# Editing an antibody Fv against a BclA C-terminal domain

The target, from a BclA C-terminal domain-containing protein of Eubacteriales: MANGTQITLKPGYYLVSYHVSVYLRSAGFMQVTPSYNGAPHLELGIYSRTSEASTVGGSNTIVISVPSDTNFTLTYNSNAMSVEGAATVSVVKLQA

The starting Fv: VH: QVQLLQGGAGLLKPSETLSLTCAVYGGSSYVVYWSWIRQPPGKGLEWIGEIDPRGYTYYNPSLESRISISVDTSKNQVFLRVRFVTAADTAVYFCSGGLNGLGSGEKLDIWGQGTMVTVSS VL: DIVMTQSPLSLPVTPGEPASISCRSSQSLSYKDSKDGPVWYLQKPGQAPHLLIYLGSKRASGVPGRFSGSGSGTDFTLKISRVEVEDVGVYYCMQVLQYPRTFGQGTKLEIK

Numbering is sequential along each chain. All structures and binding effects here are computed, not measured.

The heavy chain covers target strand residues Phe29, Tyr47, Arg49 and Asn77. The light chain meets the target loops around Arg25 and Met81, and both chains hydrogen-bond to target Asn79. Each step edits the parent, the best design so far.

## Step 1

Heavy-chain threonine, tryptophan and leucine in place of Val32, Tyr56 and Ser104, with light-chain tyrosine in place of Asp36, make predicted binding much weaker. No reliable complex emerges. Tyrosine cannot reproduce the aspartate's salt bridge to target Arg25, though any of the edits could be responsible.

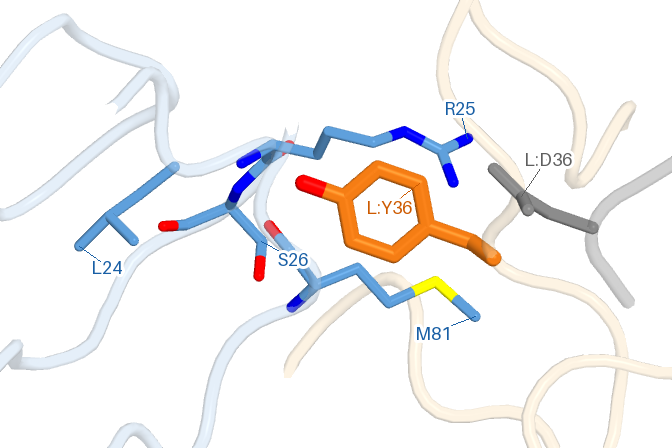
Light-chain tyrosine in place of Asp36, overlaid on the parent's pose near target Arg25 and Met81, with the old side chain gray, the new orange and target residues blue. In every panel, a dashed line is a polar contact in that particular model; the description keeps to bonds found in a majority of the models.

## Step 2

Histidine and tryptophan in place of heavy-chain Tyr56 and Tyr58, in CDR-H2, are predicted to weaken binding. Both rings lie against target Arg49, and the histidine also reaches Tyr47. However, the light chain loses hydrogen bonds to target Arg25 and Glu84, perhaps outweighing the local packing.

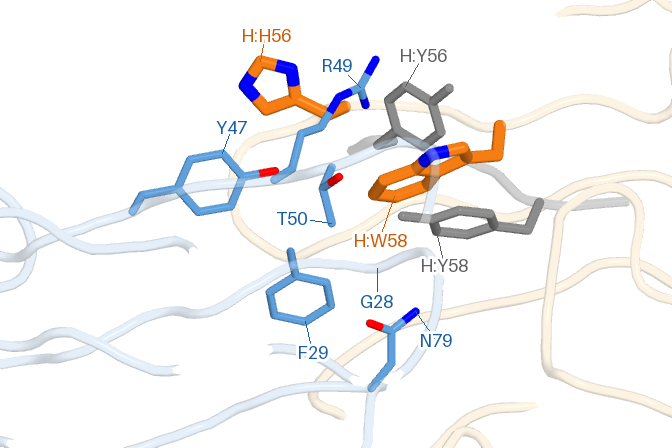
Heavy-chain histidine and tryptophan in place of Tyr56 and Tyr58, near target Tyr47 and Arg49.

## Step 3

Heavy-chain histidine and threonine in place of Ser104 and Gly105, plus light-chain serine and glutamine in place of Tyr31 and Gly37, are predicted to be very harmful. The Fv finds no dependable placement. One suspect is the loss of light-chain Tyr31, which rests against target Tyr23, Arg25 and Val83 and hydrogen-bonds to Glu84.

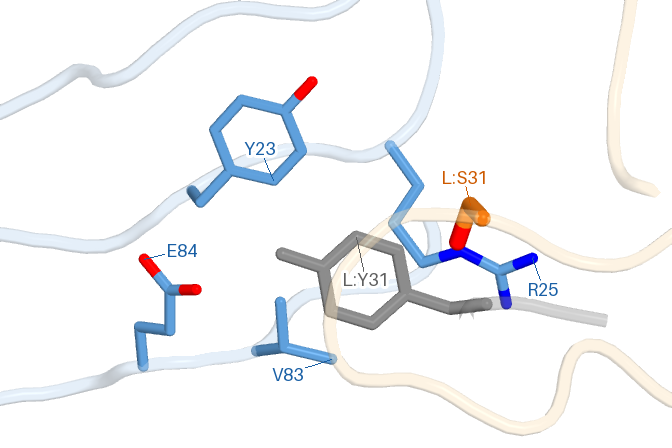
Light-chain serine in place of Tyr31, overlaid on the parent's pose near target Tyr23, Arg25, Val83 and Glu84.

## Step 4

With serine and glycine in place of light-chain Tyr31 and Leu97, predicted binding is far weaker. The docking is again uncertain. Both original side chains flank target Arg25, so shrinking them plausibly removes its support.

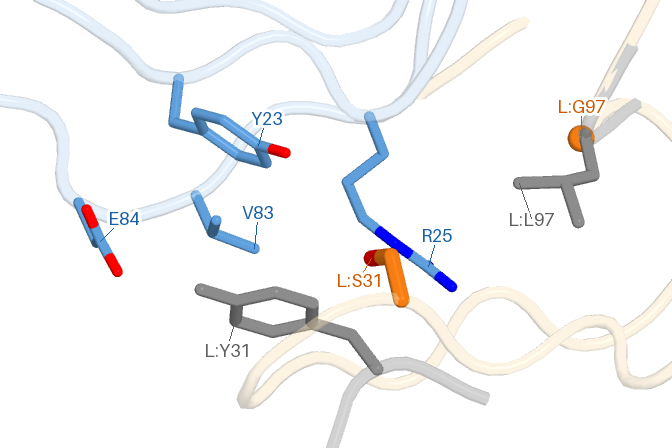
Light-chain serine and glycine in place of Tyr31 and Leu97, overlaid on the parent's pose near target Arg25 and Glu84.

## Step 5

Serine in place of heavy-chain Gly101 and tyrosine in place of light-chain Arg101 are predicted to impair binding. The serine bonds to the backbone of target Ser78, whereas the glycine bonded to Asn3. The tyrosine only grazes target Asn79, forfeiting the arginine's hydrogen bond to that backbone. The Fv moves, and CDR-L1 loses its backbone bonds to target Arg25.

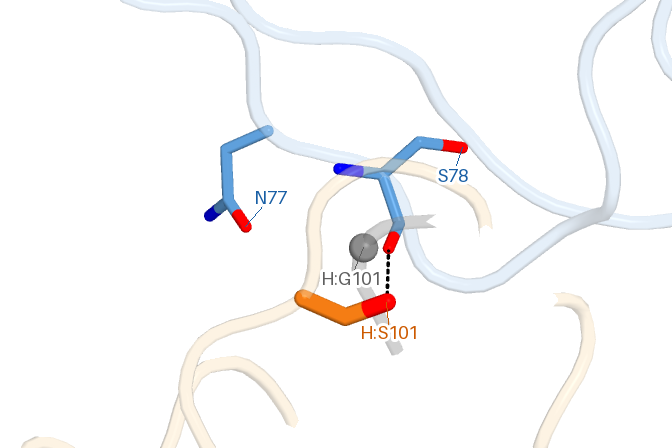
Heavy-chain serine in place of Gly101 near target Asn77 and Ser78, with the parent overlaid on the new pose.

## Step 6

Leucine in place of heavy-chain Tyr58 and arginine in place of light-chain Tyr31 give weaker predicted binding. The leucine only brushes target Arg49. The arginine bonds to the backbone of target Arg25 but replaces none of the ring's packing. As the Fv resettles, heavy-chain Val32 leaves target Phe29 and Asn77, and new contacts elsewhere apparently cannot compensate.

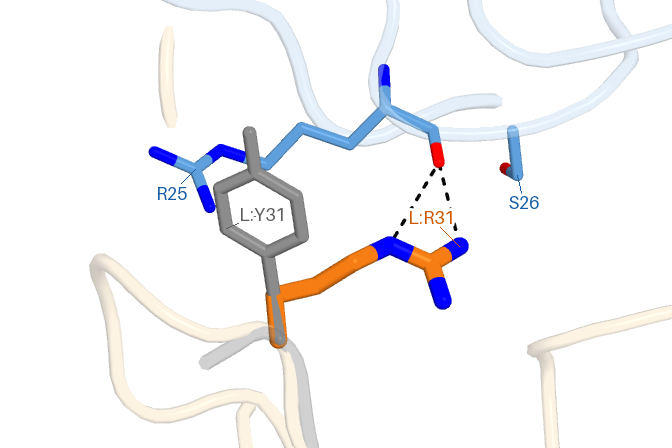
Light-chain arginine in place of Tyr31 near target Arg25 and Ser26, with the parent overlaid on the new pose.

## Step 7

Threonine and arginine in place of light-chain Ser30 and Leu97 are predicted to be harmful. The arginine finds backbone bonds at target Arg25 and Ala27, but the leucine's packing disappears. In the altered pose, CDR-L1 loses hydrogen bonds to target Arg25 and Glu84, which may explain the decline.

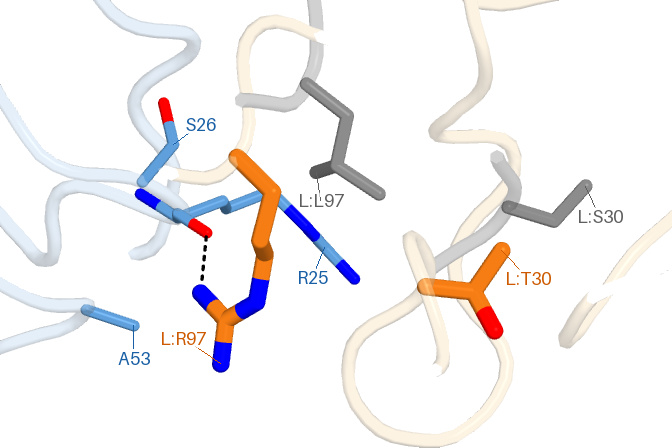
Light-chain threonine and arginine in place of Ser30 and Leu97, near target Arg25 and Ser26.

## Step 8

Glutamine in place of heavy-chain Asn100 and phenylalanine in place of light-chain Tyr99 are predicted to strengthen binding. The longer amide trades a bond to the backbone of target Ser78 for packing against Thr75. The phenylalanine stays against target Ala27 but lacks the hydroxyl that bonded to Asn79. These contacts do not clearly explain the gain. Both edits enter the parent.

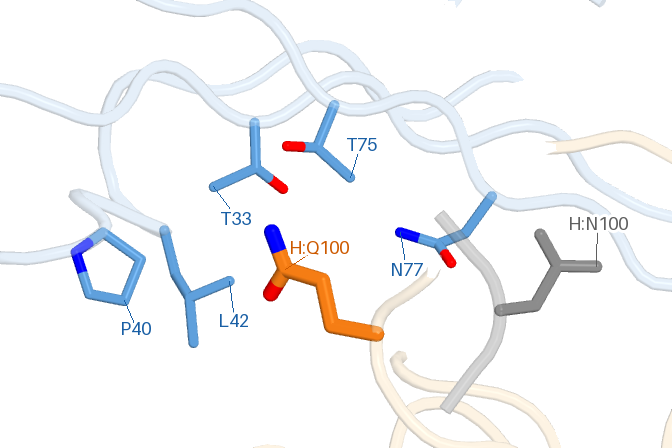
Heavy-chain glutamine in place of Asn100 near target Thr75 and Asn77, with the parent overlaid on the new pose.

## Step 9

Glutamine and proline in place of light-chain Tyr31 and Arg101 are predicted to impair binding severely. No credible complex forms. Glutamine lacks the ring that spans target Tyr23, Arg25 and Val83, while proline cannot donate a hydrogen bond to target Asn79.

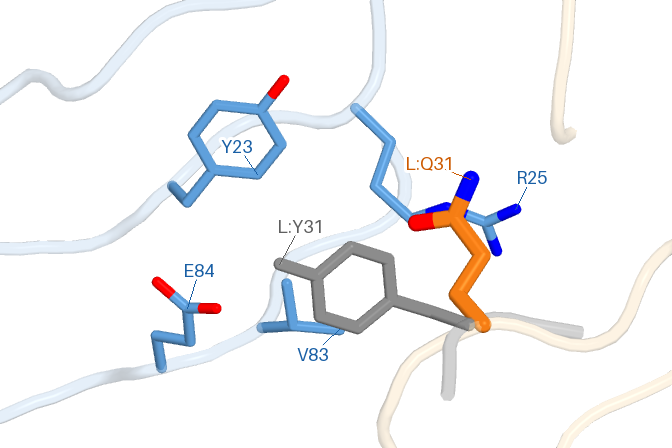
Light-chain glutamine in place of Tyr31, overlaid on the parent's pose near target Tyr23, Arg25, Val83 and Glu84.

## Step 10

Heavy-chain proline and threonine in place of Tyr56 and Ser104, with light-chain phenylalanine and leucine in place of Leu97 and Phe99, leave predicted binding much weaker. The heavy-chain positions lose touch with target Arg49 and Ser82. The Fv is displaced, and the new phenylalanine meets target Ala53 instead of Arg25 and Met81, suggesting a poor fit to the leucine's space.

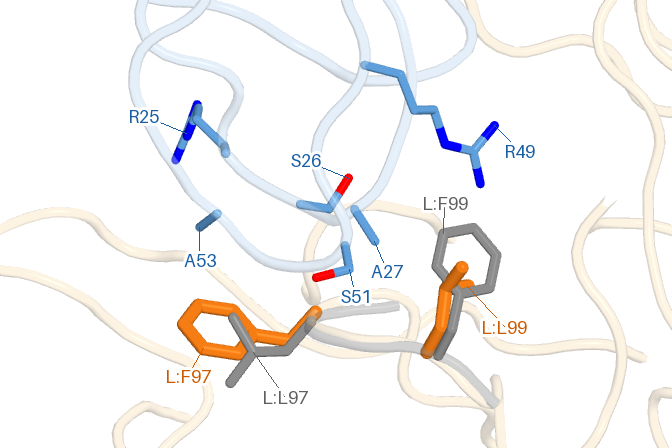
Light-chain phenylalanine and leucine in place of Leu97 and Phe99 near target Arg25, Ala27 and Ala53, with the parent overlaid on the new pose.

## Step 11

Tryptophan and serine in place of heavy-chain Arg54 and Tyr58 are predicted to weaken binding sharply. The indole covers target Phe29, Gln31 and Tyr47, but heavy-chain Asp52 and Pro53 lose their packing there, so it may simply displace its neighbours. The serine gives up the tyrosine's light contacts around target Gly28 and Asn79.

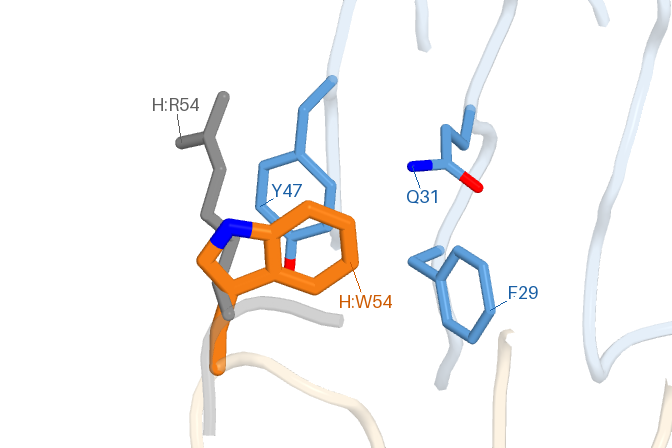
Heavy-chain tryptophan in place of Arg54, near target Phe29, Gln31 and Tyr47.

## Step 12

Heavy-chain isoleucine and phenylalanine in place of Val32 and Tyr33, plus light-chain methionine and serine in place of Leu97 and Phe99, are predicted to be very harmful. The isoleucine keeps the valine's contacts, while the new phenylalanine touches target Asn79 rather than Phe29. The methionine misses target Met81 and Ser26, and the serine scarcely reaches Ala27. Thinner CDR-L3 packing may contribute.

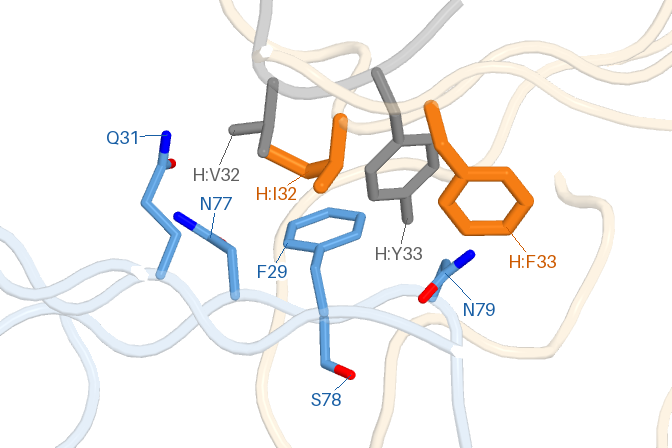
Heavy-chain isoleucine and phenylalanine in place of Val32 and Tyr33, near target Phe29, Asn77 and Asn79.

## Step 13

Heavy-chain leucine and phenylalanine in place of Tyr30 and Pro53, with light-chain leucine and glycine in place of Asp36 and Arg101, make predicted binding far weaker. The complex cannot be placed reliably. The light-chain edits remove polar partners of target Arg25 and Asn79, and the heavy-chain edits alter residues touching target Leu42, Phe29 and Gln31.

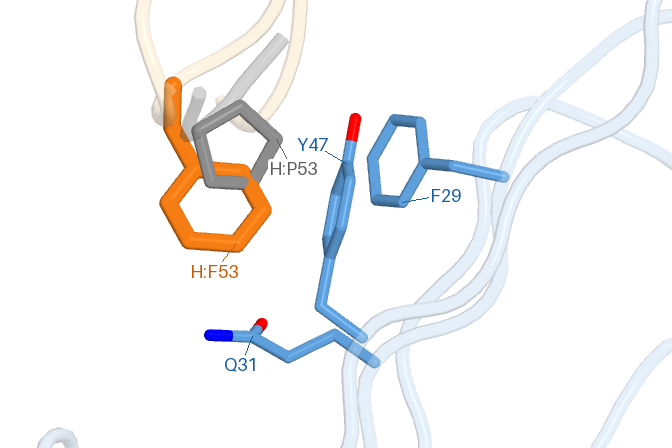
Heavy-chain phenylalanine in place of Pro53, near target Phe29, Gln31 and Tyr47.

## Step 14

Tyrosine in place of both heavy-chain Val32 and light-chain Ser28 is predicted to impair binding. The valine nestles against target Phe29 and Asn77, whereas its replacement only skims Asn77, perhaps being too bulky. The light-chain position makes no lasting target contact either way.

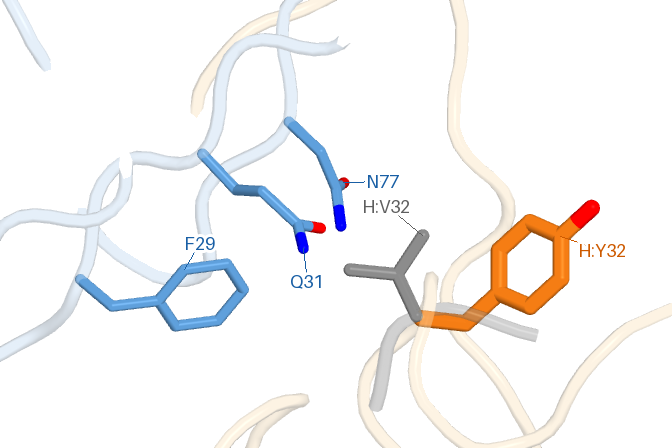
Heavy-chain tyrosine in place of Val32, near target Phe29, Gln31 and Asn77.

## Step 15

Alanine and arginine in place of heavy-chain Gly105 and Lys107, in CDR-H3, are predicted to improve binding. The alanine exchanges a backbone bond with target Ala80 for nonpolar contact with Met81. The arginine makes no persistent target contact, but heavy-chain Tyr58, Leu99 and Gln100 gain hydrogen bonds to target Arg49, Asn77 and Thr75, respectively. The loop may be better seated, and both edits are kept.

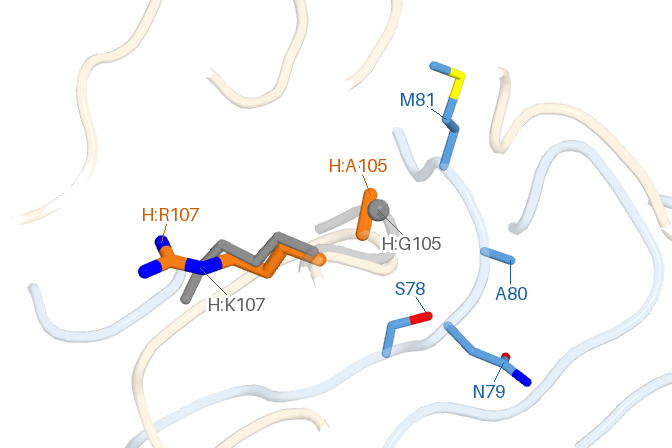
Heavy-chain alanine and arginine in place of Gly105 and Lys107, near target Ala80 and Met81.

## Step 16

With asparagine, lysine, lysine and glutamate in place of heavy-chain Pro53, Arg54, Gly98 and Asp109, predicted binding is stronger. The asparagine hydrogen-bonds to target Gln31, which the proline only touched, and heavy-chain Lys54 stays against target Tyr47. The other two edits make no stable target contact. The Fv repositions, losing some CDR-H3 hydrogen bonds while heavy-chain Tyr30 gains target Thr33 and Thr75. No edit can be credited alone, and all are kept.

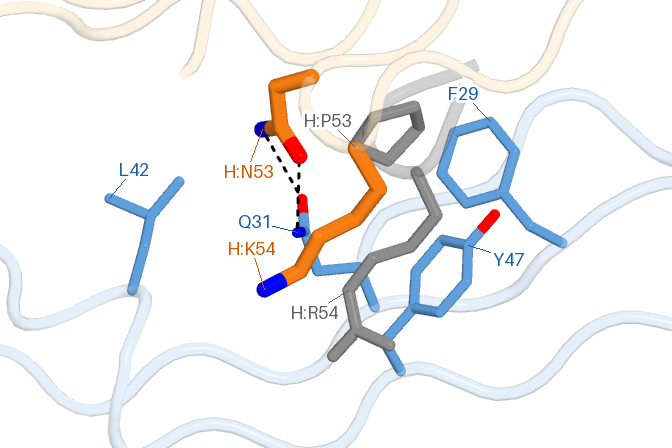
Heavy-chain asparagine and lysine in place of Pro53 and Arg54, near target Gln31 and Tyr47.

## The final design

The best design combines steps 8, 15 and 16, with a confidently modelled interface and predicted binding far stronger than at the start.

Its sequence: VH: QVQLLQGGAGLLKPSETLSLTCAVYGGSSYVVYWSWIRQPPGKGLEWIGEIDNKGYTYYNPSLESRISISVDTSKNQVFLRVRFVTAADTAVYFCSGKLQGLGSAERLEIWGQGTMVTVSS VL: DIVMTQSPLSLPVTPGEPASISCRSSQSLSYKDSKDGPVWYLQKPGQAPHLLIYLGSKRASGVPGRFSGSGSGTDFTLKISRVEVEDVGVYYCMQVLQFPRTFGQGTKLEIK

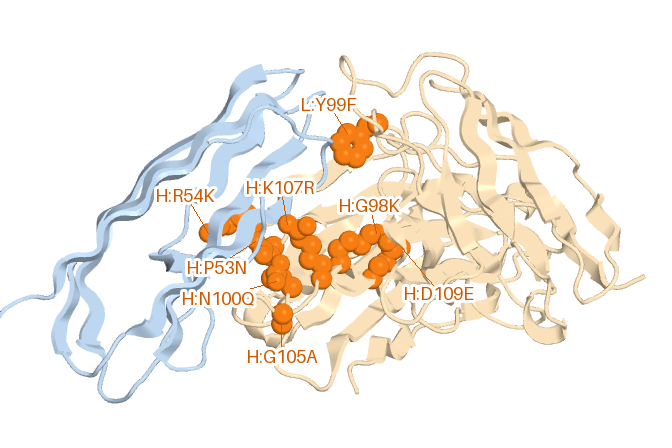
The final complex, with the target pale blue, the Fv pale orange and changed side chains as orange spheres.

## What this target wants

The predictions favor surrounding target Arg25 with an acid at light-chain Asp36, an aromatic ring at Tyr31, an aliphatic side chain at Leu97, and the backbone of Leu29 and Ser30. Target Met81 and Ala27 suit nonpolar neighbours such as light-chain Leu97 and Phe99. Target Asn79 takes hydrogen bonds from heavy-chain Glu50 and light-chain Arg101.

Along the strands, they favor compact heavy-chain Val32 beside target Phe29, and heavy-chain Tyr56 and Tyr58 near target Arg49 and Gly28. In the final model, heavy-chain Tyr30, Asn53, Gln100 and Arg107 supply polar partners for target Thr33, Gln31, Thr75 and Asn77.

They disfavor large rings at heavy-chain positions 32, 53 and 54, and replacing light-chain Tyr31, Asp36, Leu97 or Arg101. Because every edit came with others, these single-position preferences remain inferences.